Side-chain replacements in an antibody Fv against a bacterial epoxide hydrolase domain protein

The starting design is an antibody Fv modelled against a bacterial limonene-1,2-epoxide hydrolase domain-containing protein. All structures and binding outcomes here are computed, and none has been measured.

Target: MVKPVEIVESFLHALSEREMGVIMSFFNEESSWQNVPHPPPNGVQEIELMFSPIIRKSSKVQWDILSAAYVGNRAWLERIDRFWIDGAEYSVQCNGVFEFDLSKGKIMTVRDYVDLGEWRERLTLARLNE

Starting design: VH: EVQLVESGGGLVQPGGSLRLSCAASGFTFSDYWMNWVRQAPGKGLEWVGQIRSKESGYTTHYAESVKGRFTISRDDSKNSLYLQMNSLKTEDTAVYYCARFNLDIGVSFDYWGQGTTVTVSS VL: DIVMTQTPLSLSVTPGQPASISCKSSQSVVLLYEIYLFNWVLQKPGQSPQRLIYEATVRASGVPDRFSGSGSGTDFTLKISRVEAEDVGVYYCMQFFLPPTFGQGTKLEIK

Predicted structure:
């Protein structure tokens, strides 16, 4: 049985390496990733569509854990998701609830809570400074 | 200049088979997800299927109406996309387009070929 | 499957007048980080489809500034501020979740 913290650390490492195949290996056809309140993409194939654009735009990716709680097959992760696009850092602070399949080492559900208004504002300012 | 050129269309009887090709140039073909979209005479656009890049494991996805009958493949060494169509039905009659899936600038079908016509009739 | 519903299905416009096309999706087409999986596509008579607007609001290269896209979540609008003869064709909205789906199309004609 893989511990939840080990799955999280391995997943964050895969994100930092920006290797899409390895990132996707944490999901299967039953996985979902919800950015509340939007409907979740369902299954590894839609999750790939979610990650591919931002990973391909970024020269560096680093998700920093601010605080975490682990209970059973769940984790609550407060984090800063950092992306570097064209040399500039864009980050967003969020909280997510993660559920795992510990026998397979898979991420099964994620519900992320984030203020996307801050993210939109940063993107708008970046376009104006071009 | 990005170019996509479909070929292999023609007249075929119901139950028959046909293989379409799409020749790509002007970009690094192996980096892109590729799609087939069709348009029956006088009708709207209908997505047929997708094959993803080498990095994505060459996974394929199909519209329910063609699943089990059509197979998408690619040969990155030849910059070519293929659509193998088996057990053809009259409702498969359409112009078939290949389209490049852009993930870099904005999610879109950013380039389309000229299309190749498939007619399935007795 | 996400259903894309366009209104109107046919539009006849006097040159120089504005036009507006609505598209509604049966569920949200917005991804993480405000990535909109929504495009407008134009097919001119006798031609292949071409990208018109991507990410709901961004004009593709070479598209005149009289075209604008707006909307959020499930409700999207394409506007042409002053219709010209070259704008005739069929306009499709579409989304990219699996399976990608298109609206029924809106045929724009000159009155």
């Amino acid at each position: 049985m893989v511990k939840p913290v080990e799955i999280v650390e391995s997943f964050l490492h895969a994100l930092s390496e920006r290797e899409m195949g390895v990132i996707m290996s944490f999901f299967n056809e039953e996985s979902s990733w919800q950015n509340v309140p939007h409907p979740p993409p369902n299954g590894v194939q839609e999750i790939e569509l979610m990650f591919s654009p931002i990973i391909r735009k970024s020269s560096k990716v680093q998700w920093d854990i601010l605080s975490a709680a682990y209970v059973g097959n769940r984790a609550w992760l407060e984090r800063i998701d950092r992306f570097w696009i064209d040399g500039a850092e864009y980050s967003v602070q969020c909280n997510g609830v993660f559920e795992f399949d510990l026998s397979k080492g898979k991420i099964m559900t994620v519900r992320d809570y984030v203020d996307l208004g801050e993210w939109r504002e940063r993107l708008t300012l970046a376009r104006l400074n071009e | 200049e990005v170019q996509l050129v479909e070929s292999g269309g023609g007249l075929v009887q119901p139950g028959g088979s046909l293989r379409l090709s799409c020749a790509a140039s002007g970009f690094t073909f192996s980096d892109y997800w590729m799609n087939w979209v069709r348009q029956a005479p006088g009708k709207g656009l209908e997505w047929v299927g997708q094959i993803r890049s080498k990095e994505s494991g060459y996974t394929t996805h199909y519209a329910e109406s063609v699943k089990g009958r059509f197979t998408i493949s690619r040969d990155d060494s030849k910059n070519s996309l293929y659509l193998q169509m088996n057990s053809l039905k009259t409702e498969d009659t359409a112009v078939y387009y290949c389209a490049r899936f852009n993930l870099d600038i904005g999610v879109s079908f950013d380039y389309w070929g000229q299309g190749t016509t498939v007619t399935v009739s007795s | 499957d996400i259903v894309m519903t366009q209104t109107p299905l046919s539009l006849s416009v006097t040159p120089g007048q504005p036009a507006s096309i609505s598209c509604k999706s049966s569920q949200s087409v917005v991804l993480l980080y405000e990535i909109y999986l929504f495009n407008w596509v134009l097919q001119k008579p006798g031609q292949s489809p071409q990208r018109l607007i991507y990410e709901a609001t961004v004009r593709a290269s070479g598209v005149p500034d009289r075209f604008s896209g707006s909307g959020s979540g499930t409700d999207f609008t394409l506007k042409i501020s002053r219709v010209e003869a070259e704008d005739v064709g069929v306009y499709y909205c579409m989304q990219f979740f699996l399976p990608p789906t298109f609206g029924q199309g809106t045929k724009l004609e000159i009155k």

Residues are numbered sequentially along each chain, not by an antibody scheme. Both antibody chains meet a helical stretch of the target running from Q45 to R56. Heavy-chain R52 and D104 form salt bridges with target E48 and R56, respectively, while heavy-chain W33 and F101 rest on target L49. The light chain sets CDR-L3 against target E46 and spreads CDR-L1 across the target's H38 loop, several strand residues and the helical segment carrying W119 and R120. Each variant is compared with the parent, meaning the best design up to that point.

1. Does heavy-chain W33Y with light-chain Y33N make this Fv a better binder? Prediction: No, a far worse one. In the parent, heavy-chain W33 lies against target E48 and L49. Light-chain Y33 nestles among target I54, F83, V92 and W119 and hydrogen-bonds to target D81. The variant cannot be placed reliably on the target, so its contacts are unknown. Both replacements shrink an aromatic side chain and probably cost packing, but this variant cannot apportion the loss.

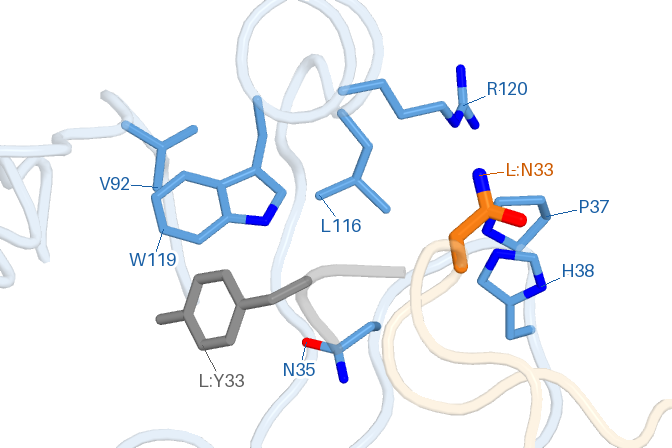
Light-chain Y33N is overlaid on the parent's pose near target V92, L116 and W119, with the old side chain gray, the new one orange and target residues blue. Only one of the repeated predictions is pictured each time, with dashes for its possible hydrogen bonds; the text follows the consensus of the predictions, so the two can differ.

2. How is binding affected by light-chain Y33R alone? Prediction: Negatively, and by a large margin. Again the model finds no dependable pose. Arginine is long and can donate hydrogen bonds, but it presumably makes a poor substitute for an uncharged ring beside target F83, V92 and W119, even with the target's acidic D81 nearby. The starting design remains the parent.

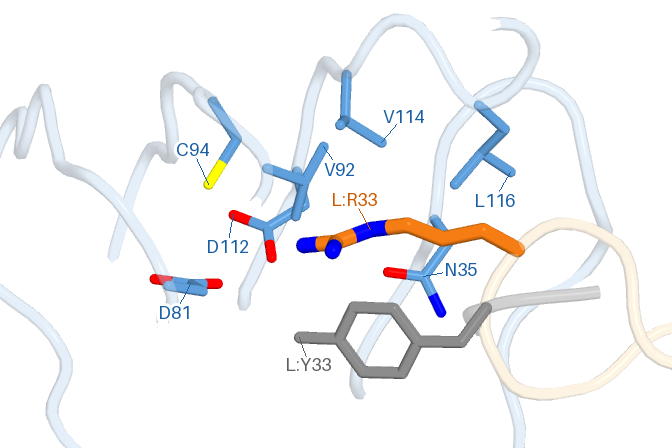
Light-chain Y33R is overlaid on the parent's pose near target D81, V92 and D112.

3. Is binding gained or reduced with heavy-chain E55D? Prediction: Neither; it is about the same. This CDR-H2 glutamate leans on target M20, whereas the shorter aspartate only grazes target G21 and R56. The charge is preserved, and the contact with target M20 appears to matter little. The replacement is not kept.

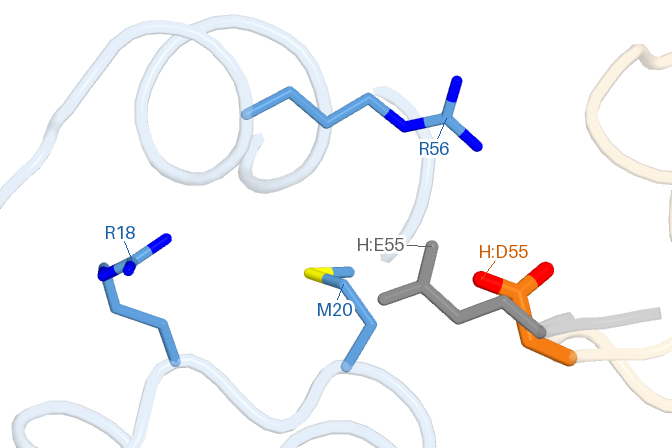
Heavy-chain E55D is shown with target R18, M20 and R56.

4. Would ordering light-chain L32M give me a better binder than the parent? Prediction: Yes, a better binder. The CDR-L1 leucine touches target N35 and M50. Methionine keeps the M50 contact and trades N35 for the target's aromatic W33 and F51. Its flexible, unbranched chain probably reaches nonpolar surface that leucine cannot. The gain comes even though heavy-chain R52 and H61 lose hydrogen bonds to the side chain of target Q45. This variant becomes the parent.

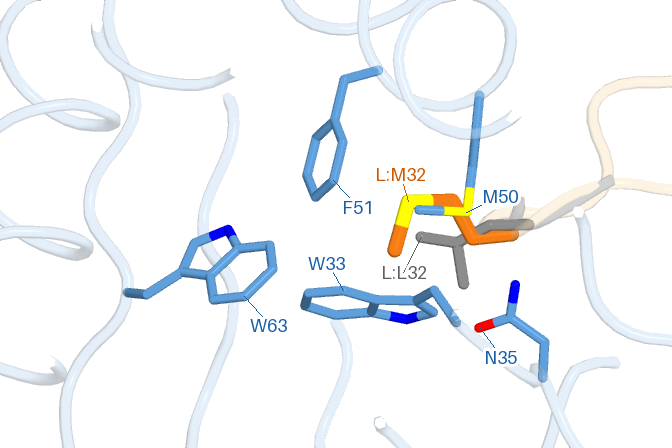
Light-chain L32M is shown with target W33, N35, M50, F51 and W63.

5. Is light-chain M32T with light-chain I35Y beneficial, detrimental or neutral for binding? Prediction: Detrimental. Threonine stays on target M50 and hydrogen-bonds to target N35, but gives up target W33 and F51. At light-chain position 35, isoleucine only brushes target P53 and I54, while tyrosine settles against target L123. Losing the aromatic contacts is a plausible cause, although the bulkier tyrosine may share the blame. Neither replacement is kept.

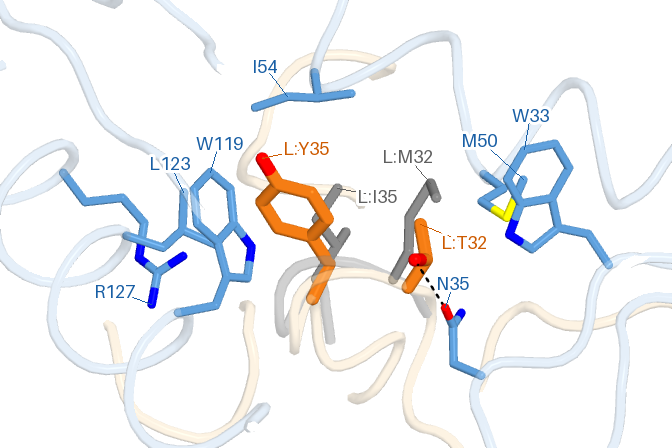
Light-chain M32T and I35Y are shown with target W33, N35, M50, I54 and L123.

6. Does light-chain E34D make the parent a better binder? Prediction: No, it is much the same. Both acids form a salt bridge with target R120 and lie against it, while neighboring packing shifts from target W119 to L116. This CDR-L1 position seems to accept either length when the charge pairing survives. The parent keeps its glutamate.

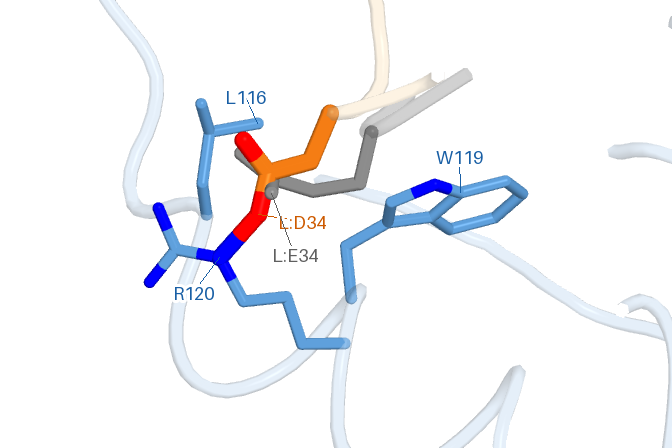
Light-chain E34D is shown with target L116, W119 and R120.

7. How is binding affected by light-chain V58N together with light-chain F97W? Prediction: Positively. Light-chain position 58, in CDR-L2, makes no lasting contact with the target as either residue. In CDR-L3, tryptophan retains phenylalanine's contacts with target P41 and E46 and extends to target L49. Light-chain L31 also picks up target P53. The larger ring covering more nonpolar surface is the likelier explanation, but neither replacement is tested alone. Both pass into the new parent.

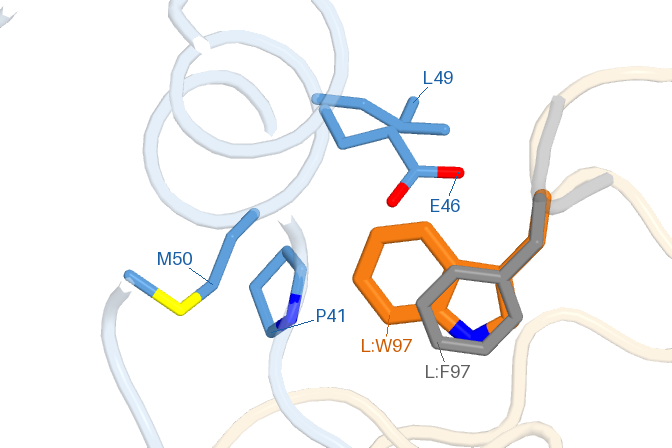
Light-chain F97W is shown with target P41, E46, L49 and M50.

8. Is binding gained or reduced with light-chain Y33S? Prediction: Greatly reduced. The parent's tyrosine hydrogen-bonds to target D81 and presses against target F83 and V92, all on strands. Serine touches only target W119, and neighboring light-chain E34 loses target L116. Serine has a hydroxyl too, but it apparently cannot fill the space or reach the target's aspartate without the ring. Tyrosine stays.

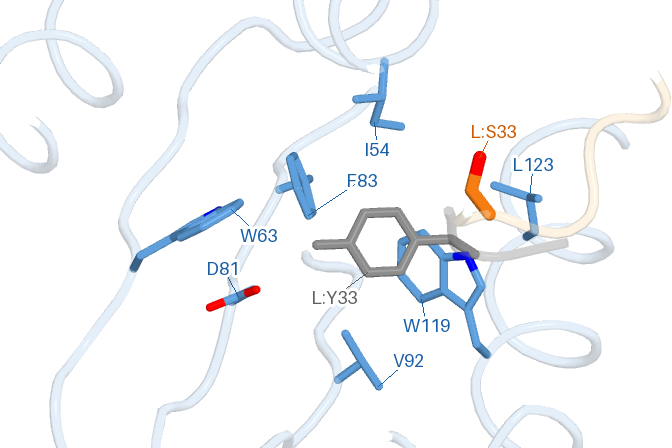
Light-chain Y33S is shown with target D81, F83, V92 and W119.

9. Would ordering heavy-chain R52T give me a better binder than I have now? Prediction: No, a far worse binder. This CDR-H2 arginine forms a salt bridge with target E48, lies along target Q45 and hydrogen-bonds to its backbone. Threonine holds no stable contact. Heavy-chain D31 and L103 also lose their hold on target R56, and new contacts from heavy-chain W33 and Q50 to target Q45 do not compensate. The arginine's reach and charge probably help seat the heavy chain on the helix, and the parent retains it.

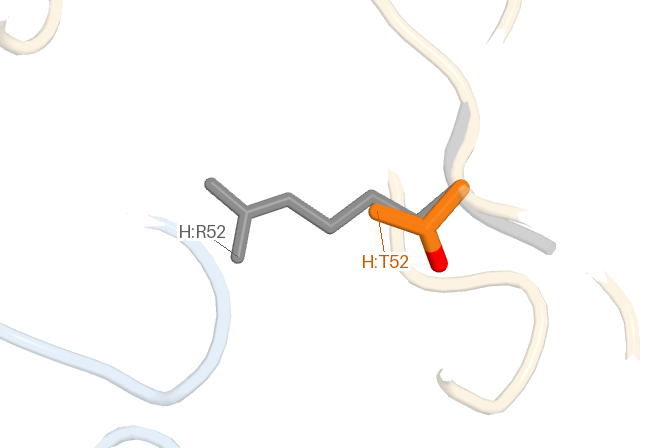
Heavy-chain R52T is shown with the parent overlaid on the variant's pose.

10. Which label fits the effect of light-chain M32K with light-chain W97R on binding: beneficial, detrimental or neutral? Prediction: Strongly detrimental. Lysine leaves target W33, touches target N35 and M50, and forms salt bridges with target D81 and D112, but it also approaches the positive target R79. Arginine pairs with target E46 while surrendering tryptophan's contacts with target P41 and L49. The new salt bridges probably fail to repay the lost packing, the repulsion and the cost of stripping water from charged groups. Either replacement could dominate, and neither is kept.

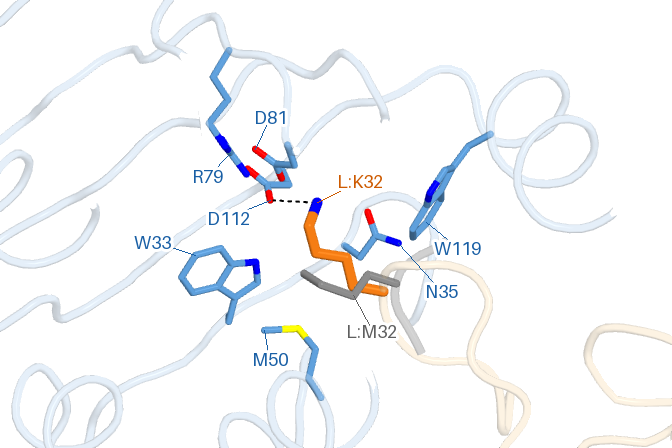
Light-chain M32K is shown with target W33, M50, R79, D81 and D112.

11. Does light-chain L31A make the parent a better binder? Prediction: Yes, it does. Leucine contacts target M50 and P53, and alanine keeps only M50, so this residue's own contacts do not explain the gain. Nearby, light-chain M32 reaches target W63 and light-chain I35 meets target P53. Heavy-chain D104 gains packing against target R56, although heavy-chain E55 loses a salt bridge to that residue and heavy-chain L103 leaves target P53. A smaller side chain may let CDR-L1 settle more snugly. This variant becomes the parent.

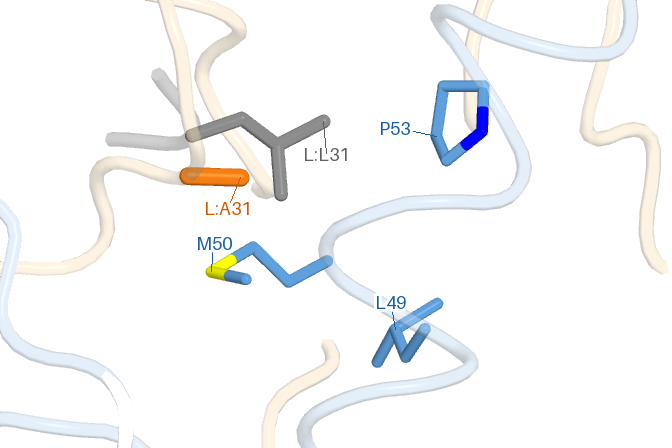
Light-chain L31A is shown with target L49, M50 and P53.

12. How is binding affected by light-chain V30I? Prediction: It isn't, really. Valine rests against H38 in a target loop, and isoleucine, despite its extra carbon, only skims that residue. The added bulk seems to find no useful surface, and the parent is unchanged.

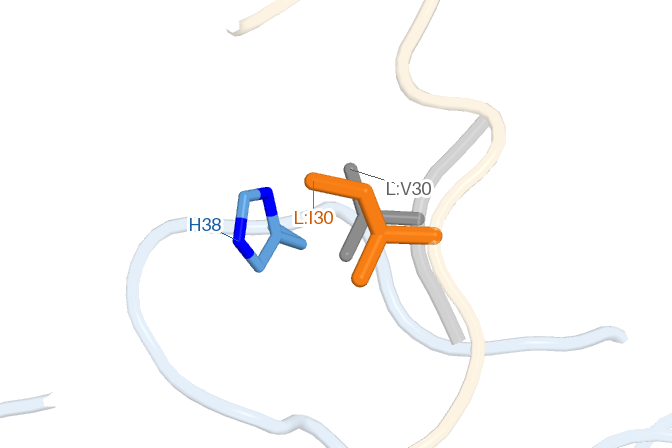
Light-chain V30I is shown with target H38.

13. Is binding gained or reduced with heavy-chain E55T? Prediction: Neither; it is essentially unchanged. In this parent, the glutamate makes only glancing contact with target M20 and R56, and threonine makes none that persists. Together with the earlier aspartate variant, this suggests that neither length nor negative charge matters much here. Glutamate stays.

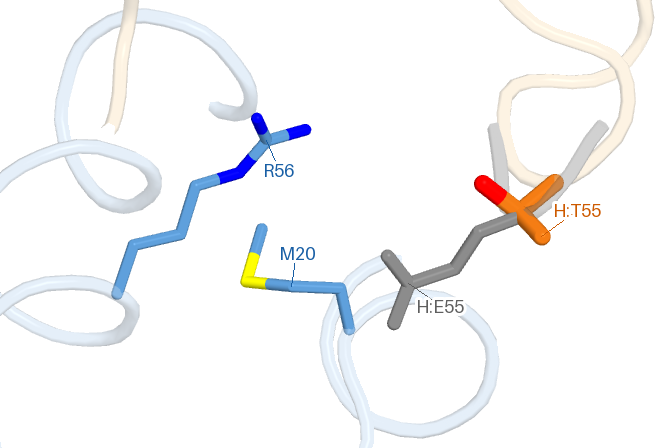
Heavy-chain E55T is shown with target M20 and R56.

14. Would ordering heavy-chain D31M give me a better binder than the parent? Prediction: No, a roughly equivalent binder. This CDR-H1 residue hydrogen-bonds to target R56 through its own backbone before and after, which probably explains why such a different side chain is tolerated. Light-chain M32 and E34 lose packing against target W63 and R120, respectively, with no clear penalty. The replacement is not carried forward.

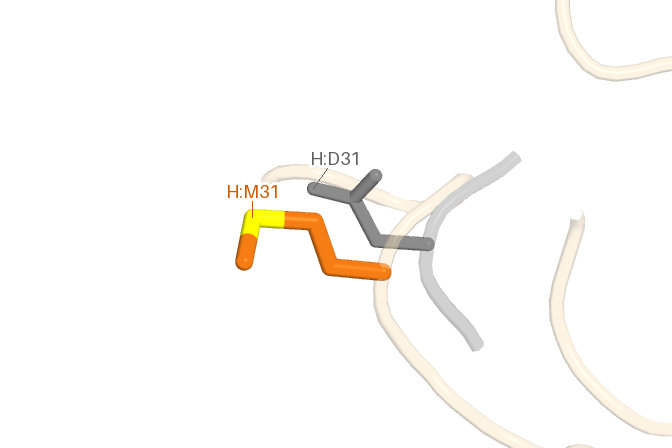
The old and new side chains of heavy-chain D31M are shown in close-up.

15. Is heavy-chain S56R with light-chain E34K beneficial, detrimental or neutral for binding? Prediction: Detrimental. In CDR-H2, arginine exchanges serine's hydrogen bond to target E48 for packing and a salt bridge. In CDR-L1, lysine loses glutamate's salt bridge to target R120 and its contact with target L116, as might be expected of a positive charge facing an arginine. The heavy chain also shifts its contacts, with its R52, L103 and V107 each losing an interaction while its W33 and Q50 engage target Q45. The charge reversal is a plausible cause, but the two effects cannot be separated. The parent stands.

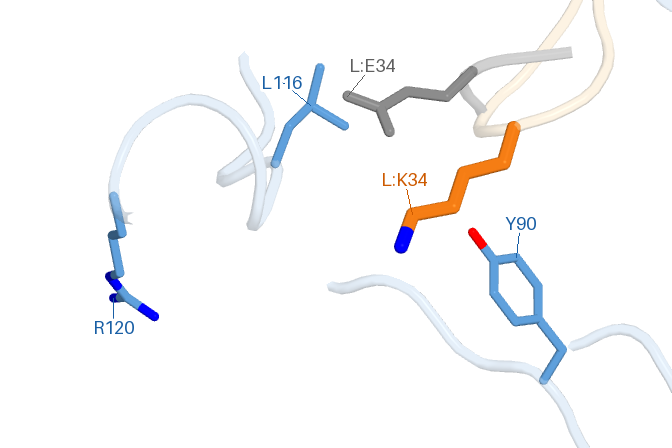
Light-chain E34K is shown with target Y90, L116 and R120.

16. Does heavy-chain I105N make the parent a better binder? Prediction: No, it is about the same. Although this position lies in CDR-H3, neither isoleucine nor asparagine engages the target consistently, so the change in polarity probably has little to act on. The replacement is not kept.

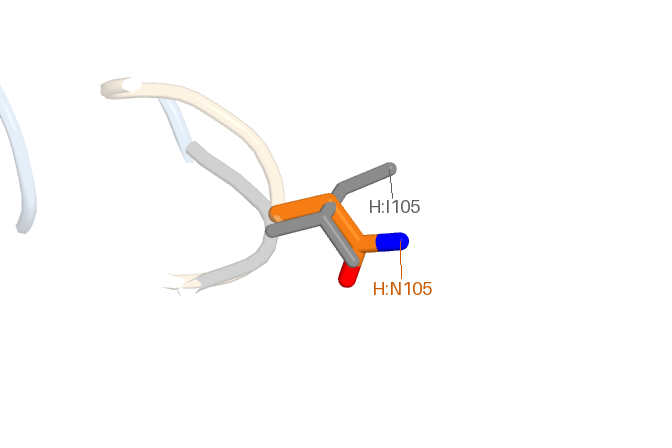
The old and new side chains of heavy-chain I105N are shown in close-up.

The best design overall is variant 11, which carries light-chain L31A, L32M, V58N and F97W. It is predicted to bind far better than the starting design, and its interface is modelled with confidence.

Final design: VH: EVQLVESGGGLVQPGGSLRLSCAASGFTFSDYWMNWVRQAPGKGLEWVGQIRSKESGYTTHYAESVKGRFTISRDDSKNSLYLQMNSLKTEDTAVYYCARFNLDIGVSFDYWGQGTTVTVSS VL: DIVMTQTPLSLSVTPGQPASISCKSSQSVVAMYEIYLFNWVLQKPGQSPQRLIYEATNRASGVPDRFSGSGSGTDFTLKISRVEAEDVGVYYCMQFWLPPTFGQGTKLEIK

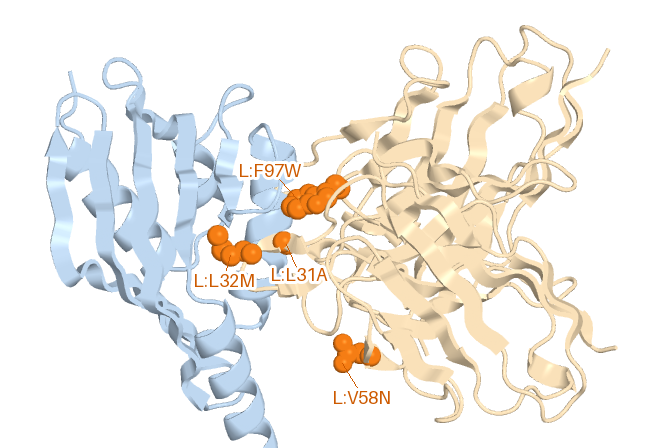
The final complex is shown with the target pale blue, the binder pale orange and the side chains that differ from the start as orange spheres.

Against this target, the predictions favor a light chain that fits closely against nonpolar surface. They favor tyrosine at light-chain position 33, with its ring among target F83, V92 and W119 and a hydrogen bond to target D81. Beside it, they prefer methionine at light-chain position 32, reaching the target's aromatic residues, and a small alanine at light-chain position 31. Tryptophan at light-chain position 97 and an acid at light-chain position 34, facing target R120, also look favorable, though the evidence for both preferences comes from paired replacements. On the heavy chain, the predictions favor keeping R52 against target Q45 and E48, while heavy-chain positions 31, 55 and 105 and light-chain position 30 tolerate the replacements tried.

The predictions argue most clearly against removing the ring of light-chain Y33 or the long, positive side chain of heavy-chain R52. More tentatively, they discourage placing a positive charge opposite target R120, or trading nonpolar packing at light-chain positions 32 and 97 for polar contacts, even when the model shows new hydrogen bonds or salt bridges.